The target is a LuxR C-terminal-related transcriptional regulator from Neptuniibacter sp.

Target sequence, possibly a single domain: MPSKKVDQLTERQKTVLEGIVQGKSFYVIGCDLGISEAGVRDHMDRIYKRIGVNNRTAAAVAYLKHLNPGMKTRAIGM

Starting minibinder sequence: PPPPPSTETLERRILRFITRIYRLMKNNNTSGATQARIQRLFDRVYSLASRVDASDTATRRADDEEDEDDDRLREDLDEFLLA

Folding the sequences together gives this model.
């Protein structure tokens, strides 16, 4: 499950996901980290591979689910 | 001040909903009723996000259903924030 694999991300990678759920663009996240927008895109590619998603919306959903561990997903099923 | 554009992408709309849900989670005490509402909102966002998976845009069957789901989600968020 992608939400369980979020624990395996580095603190830097979690900081990138935090910026995404706060509504920040890749450019703004890069400014916050002192790296280029291309550097942020490289981090996102590594995050995608690590948790098994292929877009930033799916990554953001996995991060929200990780932040709320009391949430039950059995109603979604399948 | 320029008016907002009417051609907002589905991805951008979903990310705005995700941000609103994140703020609700950070600002509220975790009562059982509040958590059940947050879970319902999350399930709807999760379903919409699954439709963004395909890279083909435009002419999706979901246009009609997306508007109805969007309106419901917005009403639920507005009601929750006002209460």
């Amino acid at each position: 499950m992608p939400s369980k694999k979020v624990d395996q991300l580095t603190e830097r990678q979690k900081t990138v996901l935090e910026g995404i759920v706060q509504g920040k663009s890749f450019y703004v996240i890069g400014c916050d980290l002192g790296i280029s927008e291309a550097g942020v895109r490289d981090h996102m590619d590594r995050i995608y591979k690590r948790i098994g998603v292929n877009n930033r919306t799916a990554a953001a959903v996995a991060y929200l689910k990780h932040l709320n561990p009391g949430m039950k997903t059995r109603a979604i099923g399948m | 001040p320029p008016p907002p554009p009417s051609t907002e992408t589905l991805e951008r709309r979903i990310l705005r909903f995700i941000t609103r849900i994140y703020r609700l989670m950070k600002n509220n005490n975790t009562s059982g009723a509040t958590q059940a509402r947050i879970q319902r909102l999350f399930d709807r966002v999760y379903s919409l996000a699954s439709r963004v998976d395909a890279s083909d845009t435009a002419t999706r069957r979901a246009d009609d259903e997306e508007d109805e789901d969007d309106d419901r989600l917005r009403e639920d968020l507005d009601e929750f924030l006002l209460a």

All structures and binding effects here come from a computer model rather than from measurement.

The bar is the parent sequence, meaning the best design so far. Does the variant with Q39S, Y46A, V52P and D53H clear it? Yes, it is predicted to surpass it, and becomes the new parent sequence. In binder helix 2, S39 gives up contacts with target M71 and K72, and A46 loses the tyrosine's packing against target V61 and I76. Loop residues P52 and H53 only graze target N54, which D53 hydrogen-bonded. Binder A49, however, now rests against target T57 and A58. Less bulk may let helix 2 settle closer, though no single replacement can be credited.

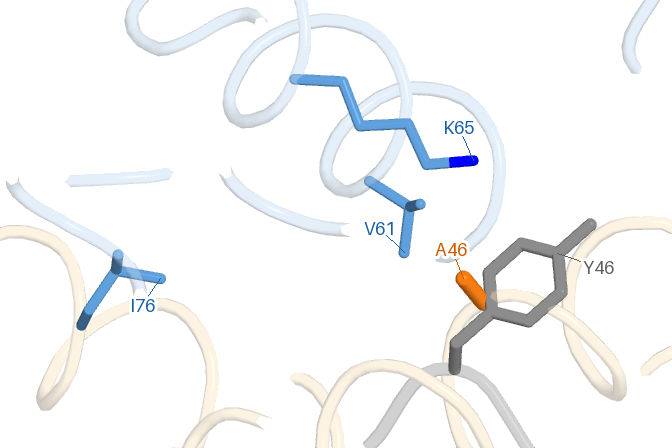
Y46A near target V61, K65 and I76, with the old side chain gray, the new one orange and target residues blue. Dashes in these pictures mark polar contacts in a single prediction; the text follows the consensus of the predictions, so the two can differ.

Do R23S, S39W, D43Q and A46V give the target a stronger partner than the parent sequence? No, a weaker one is predicted. W39 reaches target M71, while the other replacements make little or no contact. Binder T19 loses its hydrogen bond to the backbone of target G23, and binder A49 leaves target T57, losses that may outweigh the new packing.

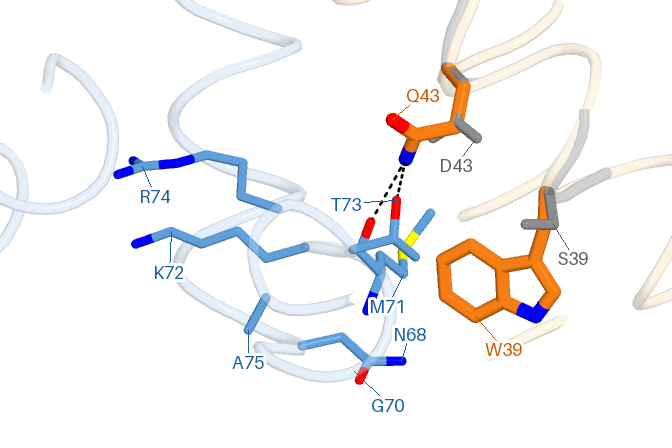
S39W and D43Q beside target M71, K72 and T73.

Do E11H, T19L, Y22W and P52S disrupt association with the target? Yes, the modelled association is severely disrupted. In helix 1, L19 lacks the hydroxyl that bonds to the backbone of target V21 and G23. W22 loses the tyrosine's hydrogen bond to target E18 and keeps only L64 of its broad contact patch. Positions 11 and 52 had little contact to lose. The binder shifts, plausibly because those hydrogen bonds help position it.

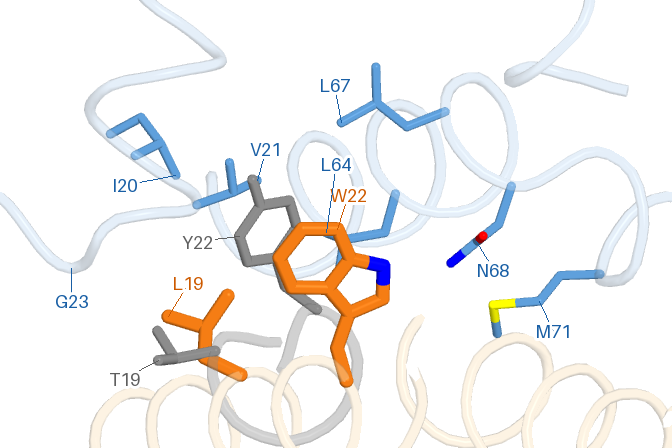
Y22W and T19L near target V21, G23 and L64, with the old binder overlaid on the new pose.

Is the variant with I18V and V45I worth pursuing for binding? No, it is predicted to bind worse. Binder I18, in helix 1, fills a nonpolar patch formed by target V21, A60 and L64. Valine, one carbon smaller, only skims target V61 and L64, and binder I45 merely brushes target T57. The binder moves, gaining some contacts but loosening those of its T19 and I21.

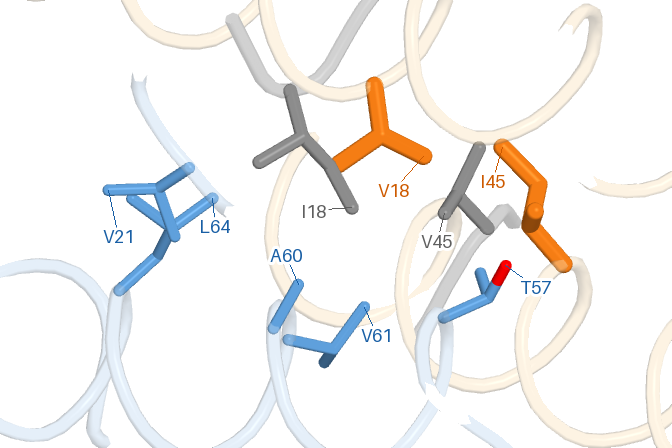
I18V and V45I facing target V21, T57, A60, V61 and L64.

After I14T, L15I, I18V and I38V, how well does this binder bind? Less well than the parent sequence, the model predicts. I15 spreads across target I20, V21, R56, T57 and A60, and V38 meets target M71. Yet T14 retains little contact with target T57, V18 again sits loosely, and the binder shifts. Extra contact nearby apparently does not make up for a poorer central fit.

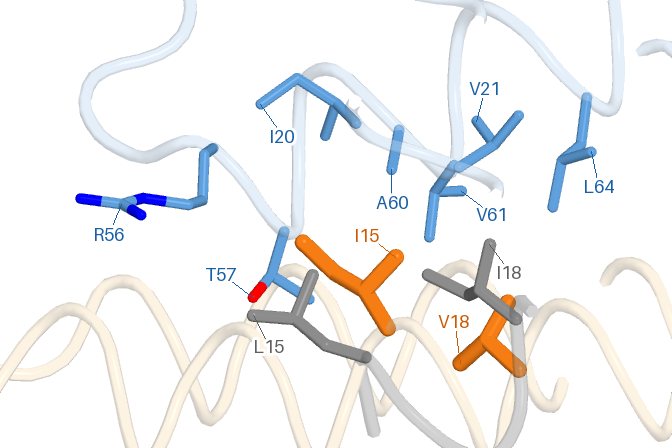
L15I and I18V with target I20, V21, R56, A60 and L64.

Relative to the parent sequence, would E11Q, Y22F, F42L and P52L be expected to raise or lower binding? Lower it, most likely. Without a hydroxyl, F22 cannot hydrogen-bond to target E18, and it also leaves target L67. In helix 2, the smaller L42 keeps target L64 and K65 but loses V61 and M71. Positions 11 and 52 stay peripheral. Either aromatic replacement could contribute, despite a new salt bridge from binder D43 to target K65 in the shifted complex.

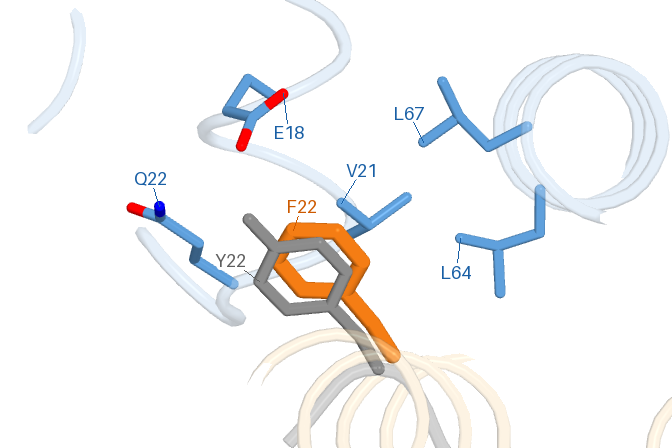
Y22F among target E18, V21, Q22, L64 and L67.

Suppose a binder must be at least as good as the parent sequence. Does the variant with L15H and R16A clear that bar? Yes, it roughly matches it in predicted binding, though the parent sequence is retained. H15 loses the leucine's packing against target R56, and position 16 has no stable contact either way. Both original helix 1 side chains seem dispensable here.

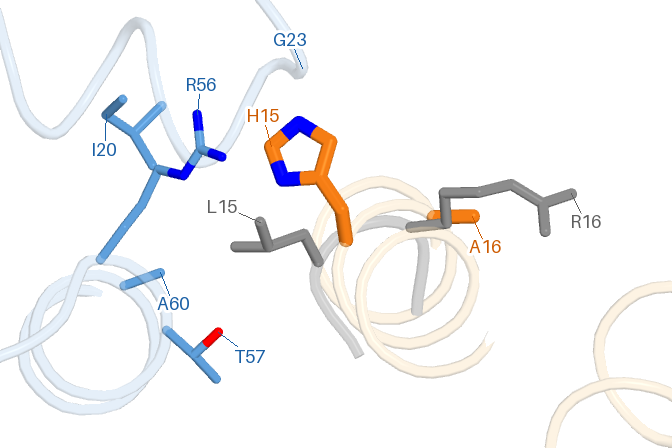
L15H and R16A near target I20, G23 and R56.

Could L15H with I18V give the target a stronger partner? No, the computed partnership is weaker. H15 now hydrogen-bonds to the backbone of target I20, but V18 loses target A60, and binder T19 loses its bond to target G23. Since L15H is tolerated alongside R16A, the shorter side chain at 18 is the likelier cause.

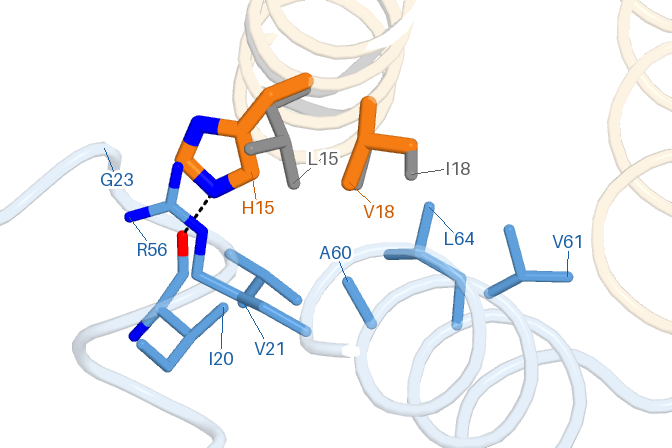
I18V and L15H beside target I20, V21, A60 and L64.

Do E11T, T19N, I21E and D43W disrupt the association? Yes, severe disruption is predicted. The model cannot place this variant reliably, so no new contacts explain the result. In the parent sequence, T19 bonds to the target backbone and I21 lies against target L64 and M71. Altering that hydrogen-bond geometry or putting a charge beside those nonpolar residues could be costly.

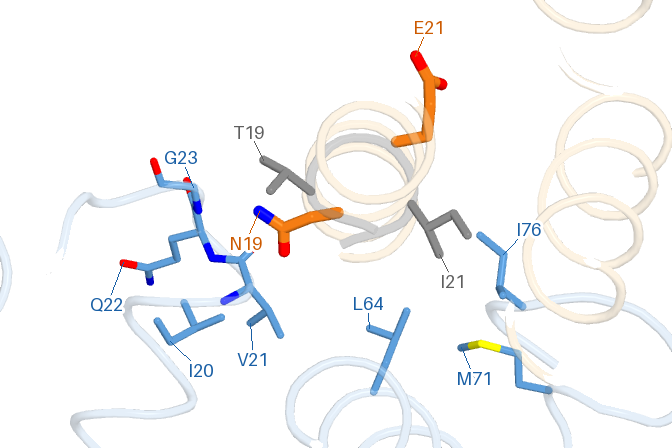
T19N and I21E, overlaid on the parent pose, near target V21, G23, L64 and M71.

Is the variant with I18Q, I21T, Q35K and I38V worth pursuing? No, its predicted binding is far worse. Q18 gains a hydrogen bond to the backbone of target T57 but abandons target V21 and A60. T21 still meets target L64 and M71, while K35 and V38 add little contact. Polar groups at 18 and 21 may be poorly repaid for shedding water against this nonpolar surface.

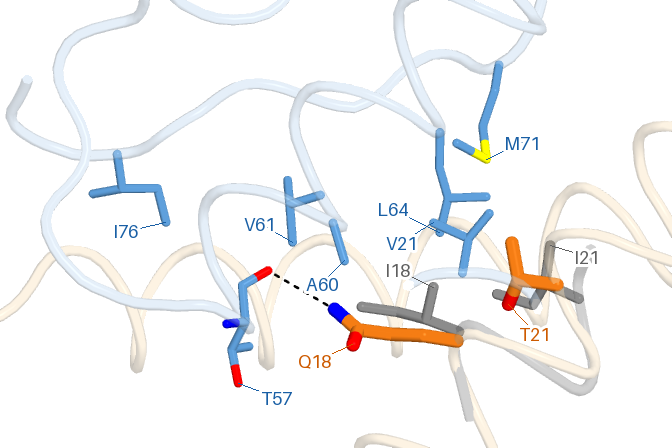
I18Q and I21T with target V21, T57, A60, L64 and M71.

After I14N, I18W, T19L and A46I, how well does the variant bind? Much less well, by prediction, and its placement is too uncertain to read contacts from. Tryptophan may overfill the space I18 occupies, leucine cannot supply the hydrogen bonds of T19, and asparagine may poorly replace I14 against target T57.

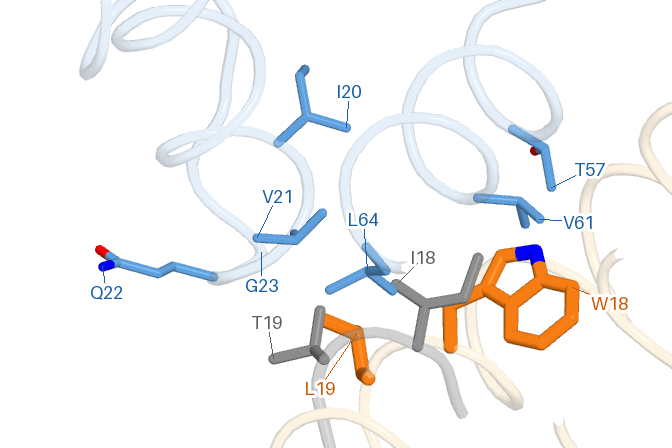
I18W and T19L near target V21, Q22, G23 and L64.

Would E11S, I18W, Y22N and M25N be expected to raise or lower binding? Lower it sharply, most likely. No dependable bound arrangement emerges. In the parent sequence, I18, Y22 and M25 all touch target L64, so replacing them together probably dismantles much of the packing around it.

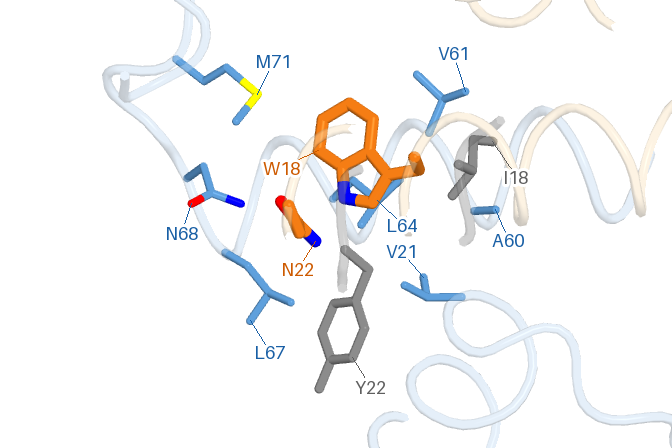
I18W and Y22N near target V21, A60, L64 and L67.

With the parent sequence as the bar, does the variant with M25Y and Q35E clear it? Yes, it surpasses it in predicted binding, and both replacements are carried forward into the new parent sequence. In helix 1, Y25 lies against target N68, whereas methionine also reached L64 and L67. Position 35, in helix 2, has no stable target contact before or after. The contacts do not explain the gain or show which replacement supplies it.

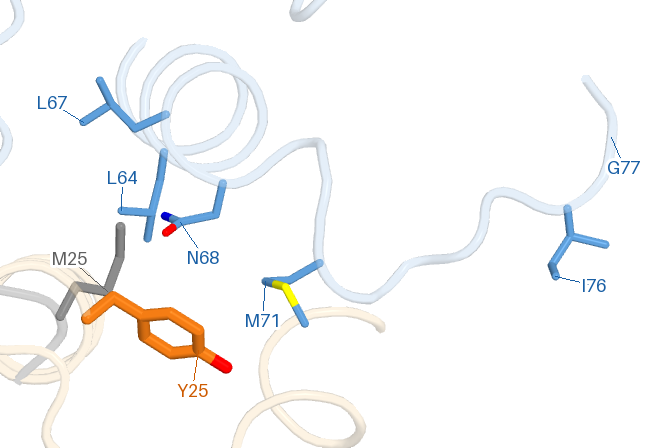
M25Y beside target L64, L67 and N68.

Do E11F, I18V, F42Q and V45I make a stronger partner than this parent sequence? No, a far weaker one is predicted. F11 cannot form the salt bridge that E11 now makes with target R56. V18 loses target V21, and polar Q42 leaves the surface of target V61, L64 and K65. I45 finds no lasting contact. The binder shifts, plausibly because both helices lose support.

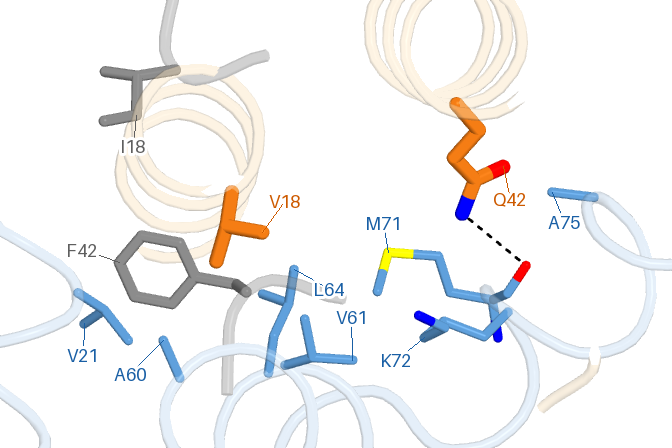
F42Q and I18V near target V21, V61, L64 and M71, with the old binder overlaid on the new pose.

Do L15H and I18V disrupt association when made in the current parent sequence? Yes, and the predicted disruption is large. H15 makes only glancing contacts in place of leucine's packing on target R56, and V18 loses target V21. Binder E11, T19 and A49 also lose their links to target R56, G23 and T57, respectively. The cost of this pair seems to depend on the surrounding sequence.

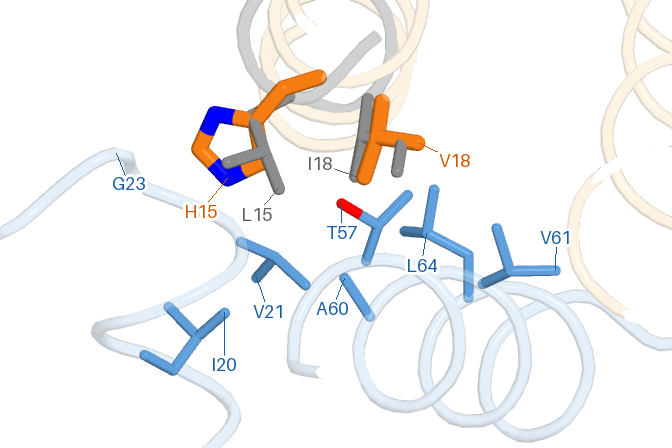
I18V and L15H with target I20, V21, G23, A60 and L64.

Is the variant with E11R and I21T worth pursuing for binding? No, it is expected to bind far worse. Reversing the charge at 11 removes the salt bridge to target R56 and may introduce repulsion. T21 still touches target L64 but offers less nonpolar surface. The two effects cannot be separated here.

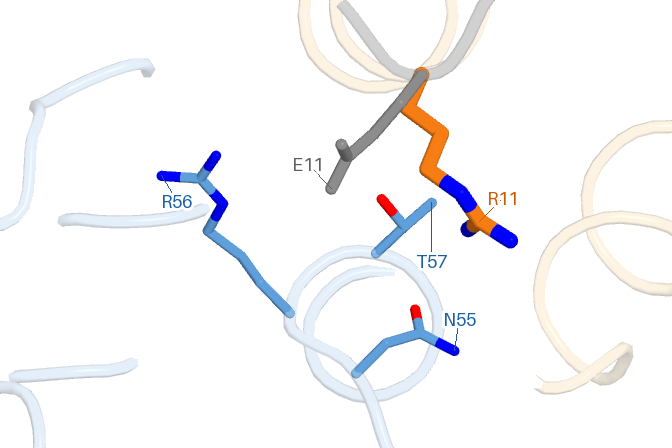
E11R beside target N55, R56 and T57.

After L15Y, I21H, K26R and E35H, how well does this binder bind? Far less well, according to the model. Y15 gains packing and a backbone hydrogen bond at target I20, but H21 loses target L64. Contacts at 26 and 35 hardly change. As the binder shifts, its E11 loses the salt bridge, I18 leaves target A60, and T19 loses its bond to target V21. The local gain appears too small to offset these losses.

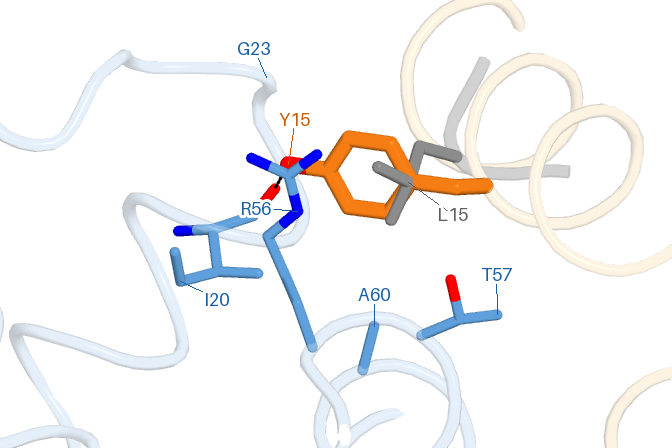
L15Y among target I20, G23, R56, T57 and A60.

Relative to the parent sequence, would Y22K and S55T be expected to raise or lower binding? Lower it greatly, most likely. Lysine could in principle pair with target E18, but here it only packs against target V21 and L64. The tyrosine's hydrogen bonds to target E18 and Q22 disappear. Binder loop residue S55 only grazed target N54, so losing the tyrosine is the more plausible cause.

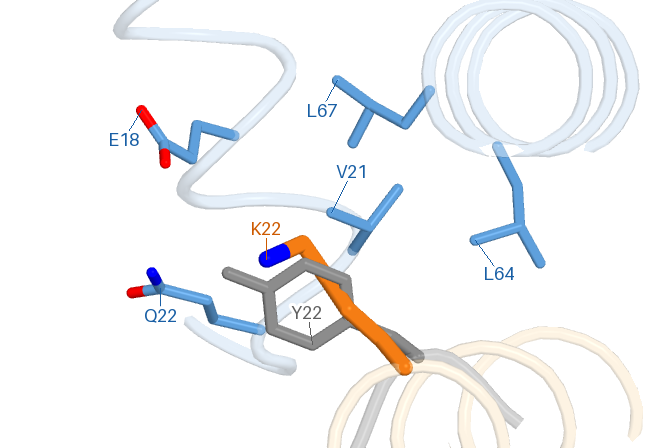
Y22K among target E18, V21, Q22, L64 and L67.

The best design overall carries M25Y, Q35E, Q39S, Y46A, V52P and D53H. It is predicted to bind far better than the start, with a confidently modelled interface.

Final sequence: PPPPPSTETLERRILRFITRIYRLYKNNNTSGATEARISRLFDRVASLASRPHASDTATRRADDEEDEDDDRLREDLDEFLLA

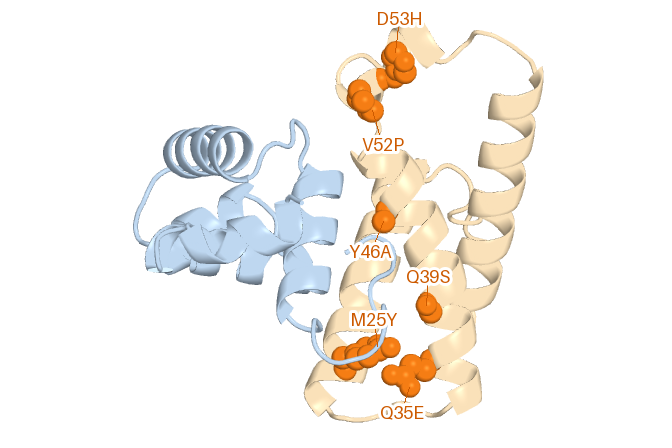
The final complex, with the target pale blue, the binder pale orange and side chains that differ from the start as orange spheres.

For this target, the predictions favor a closely fitted nonpolar core: binder I18 against target V21, A60 and L64, binder I21 against L64, and binder F42 across V61, L64 and K65. Around it, they favor threonine at 19 for backbone hydrogen bonds, tyrosine at 22 for packing and bonds to target E18 and Q22, and glutamate at 11 opposite target R56. Binder I14 and A49 cover target T57. Small residues at 39 and 46 and tyrosine at 25 are favored along with their accompanying replacements.

The predictions argue against smaller, bulkier or polar residues at 18, polar residues at 21 or 42, a positive charge at 11, and loss of the hydroxyls at 19 and 22. Because every variant combines replacements, each of these preferences remains an inference.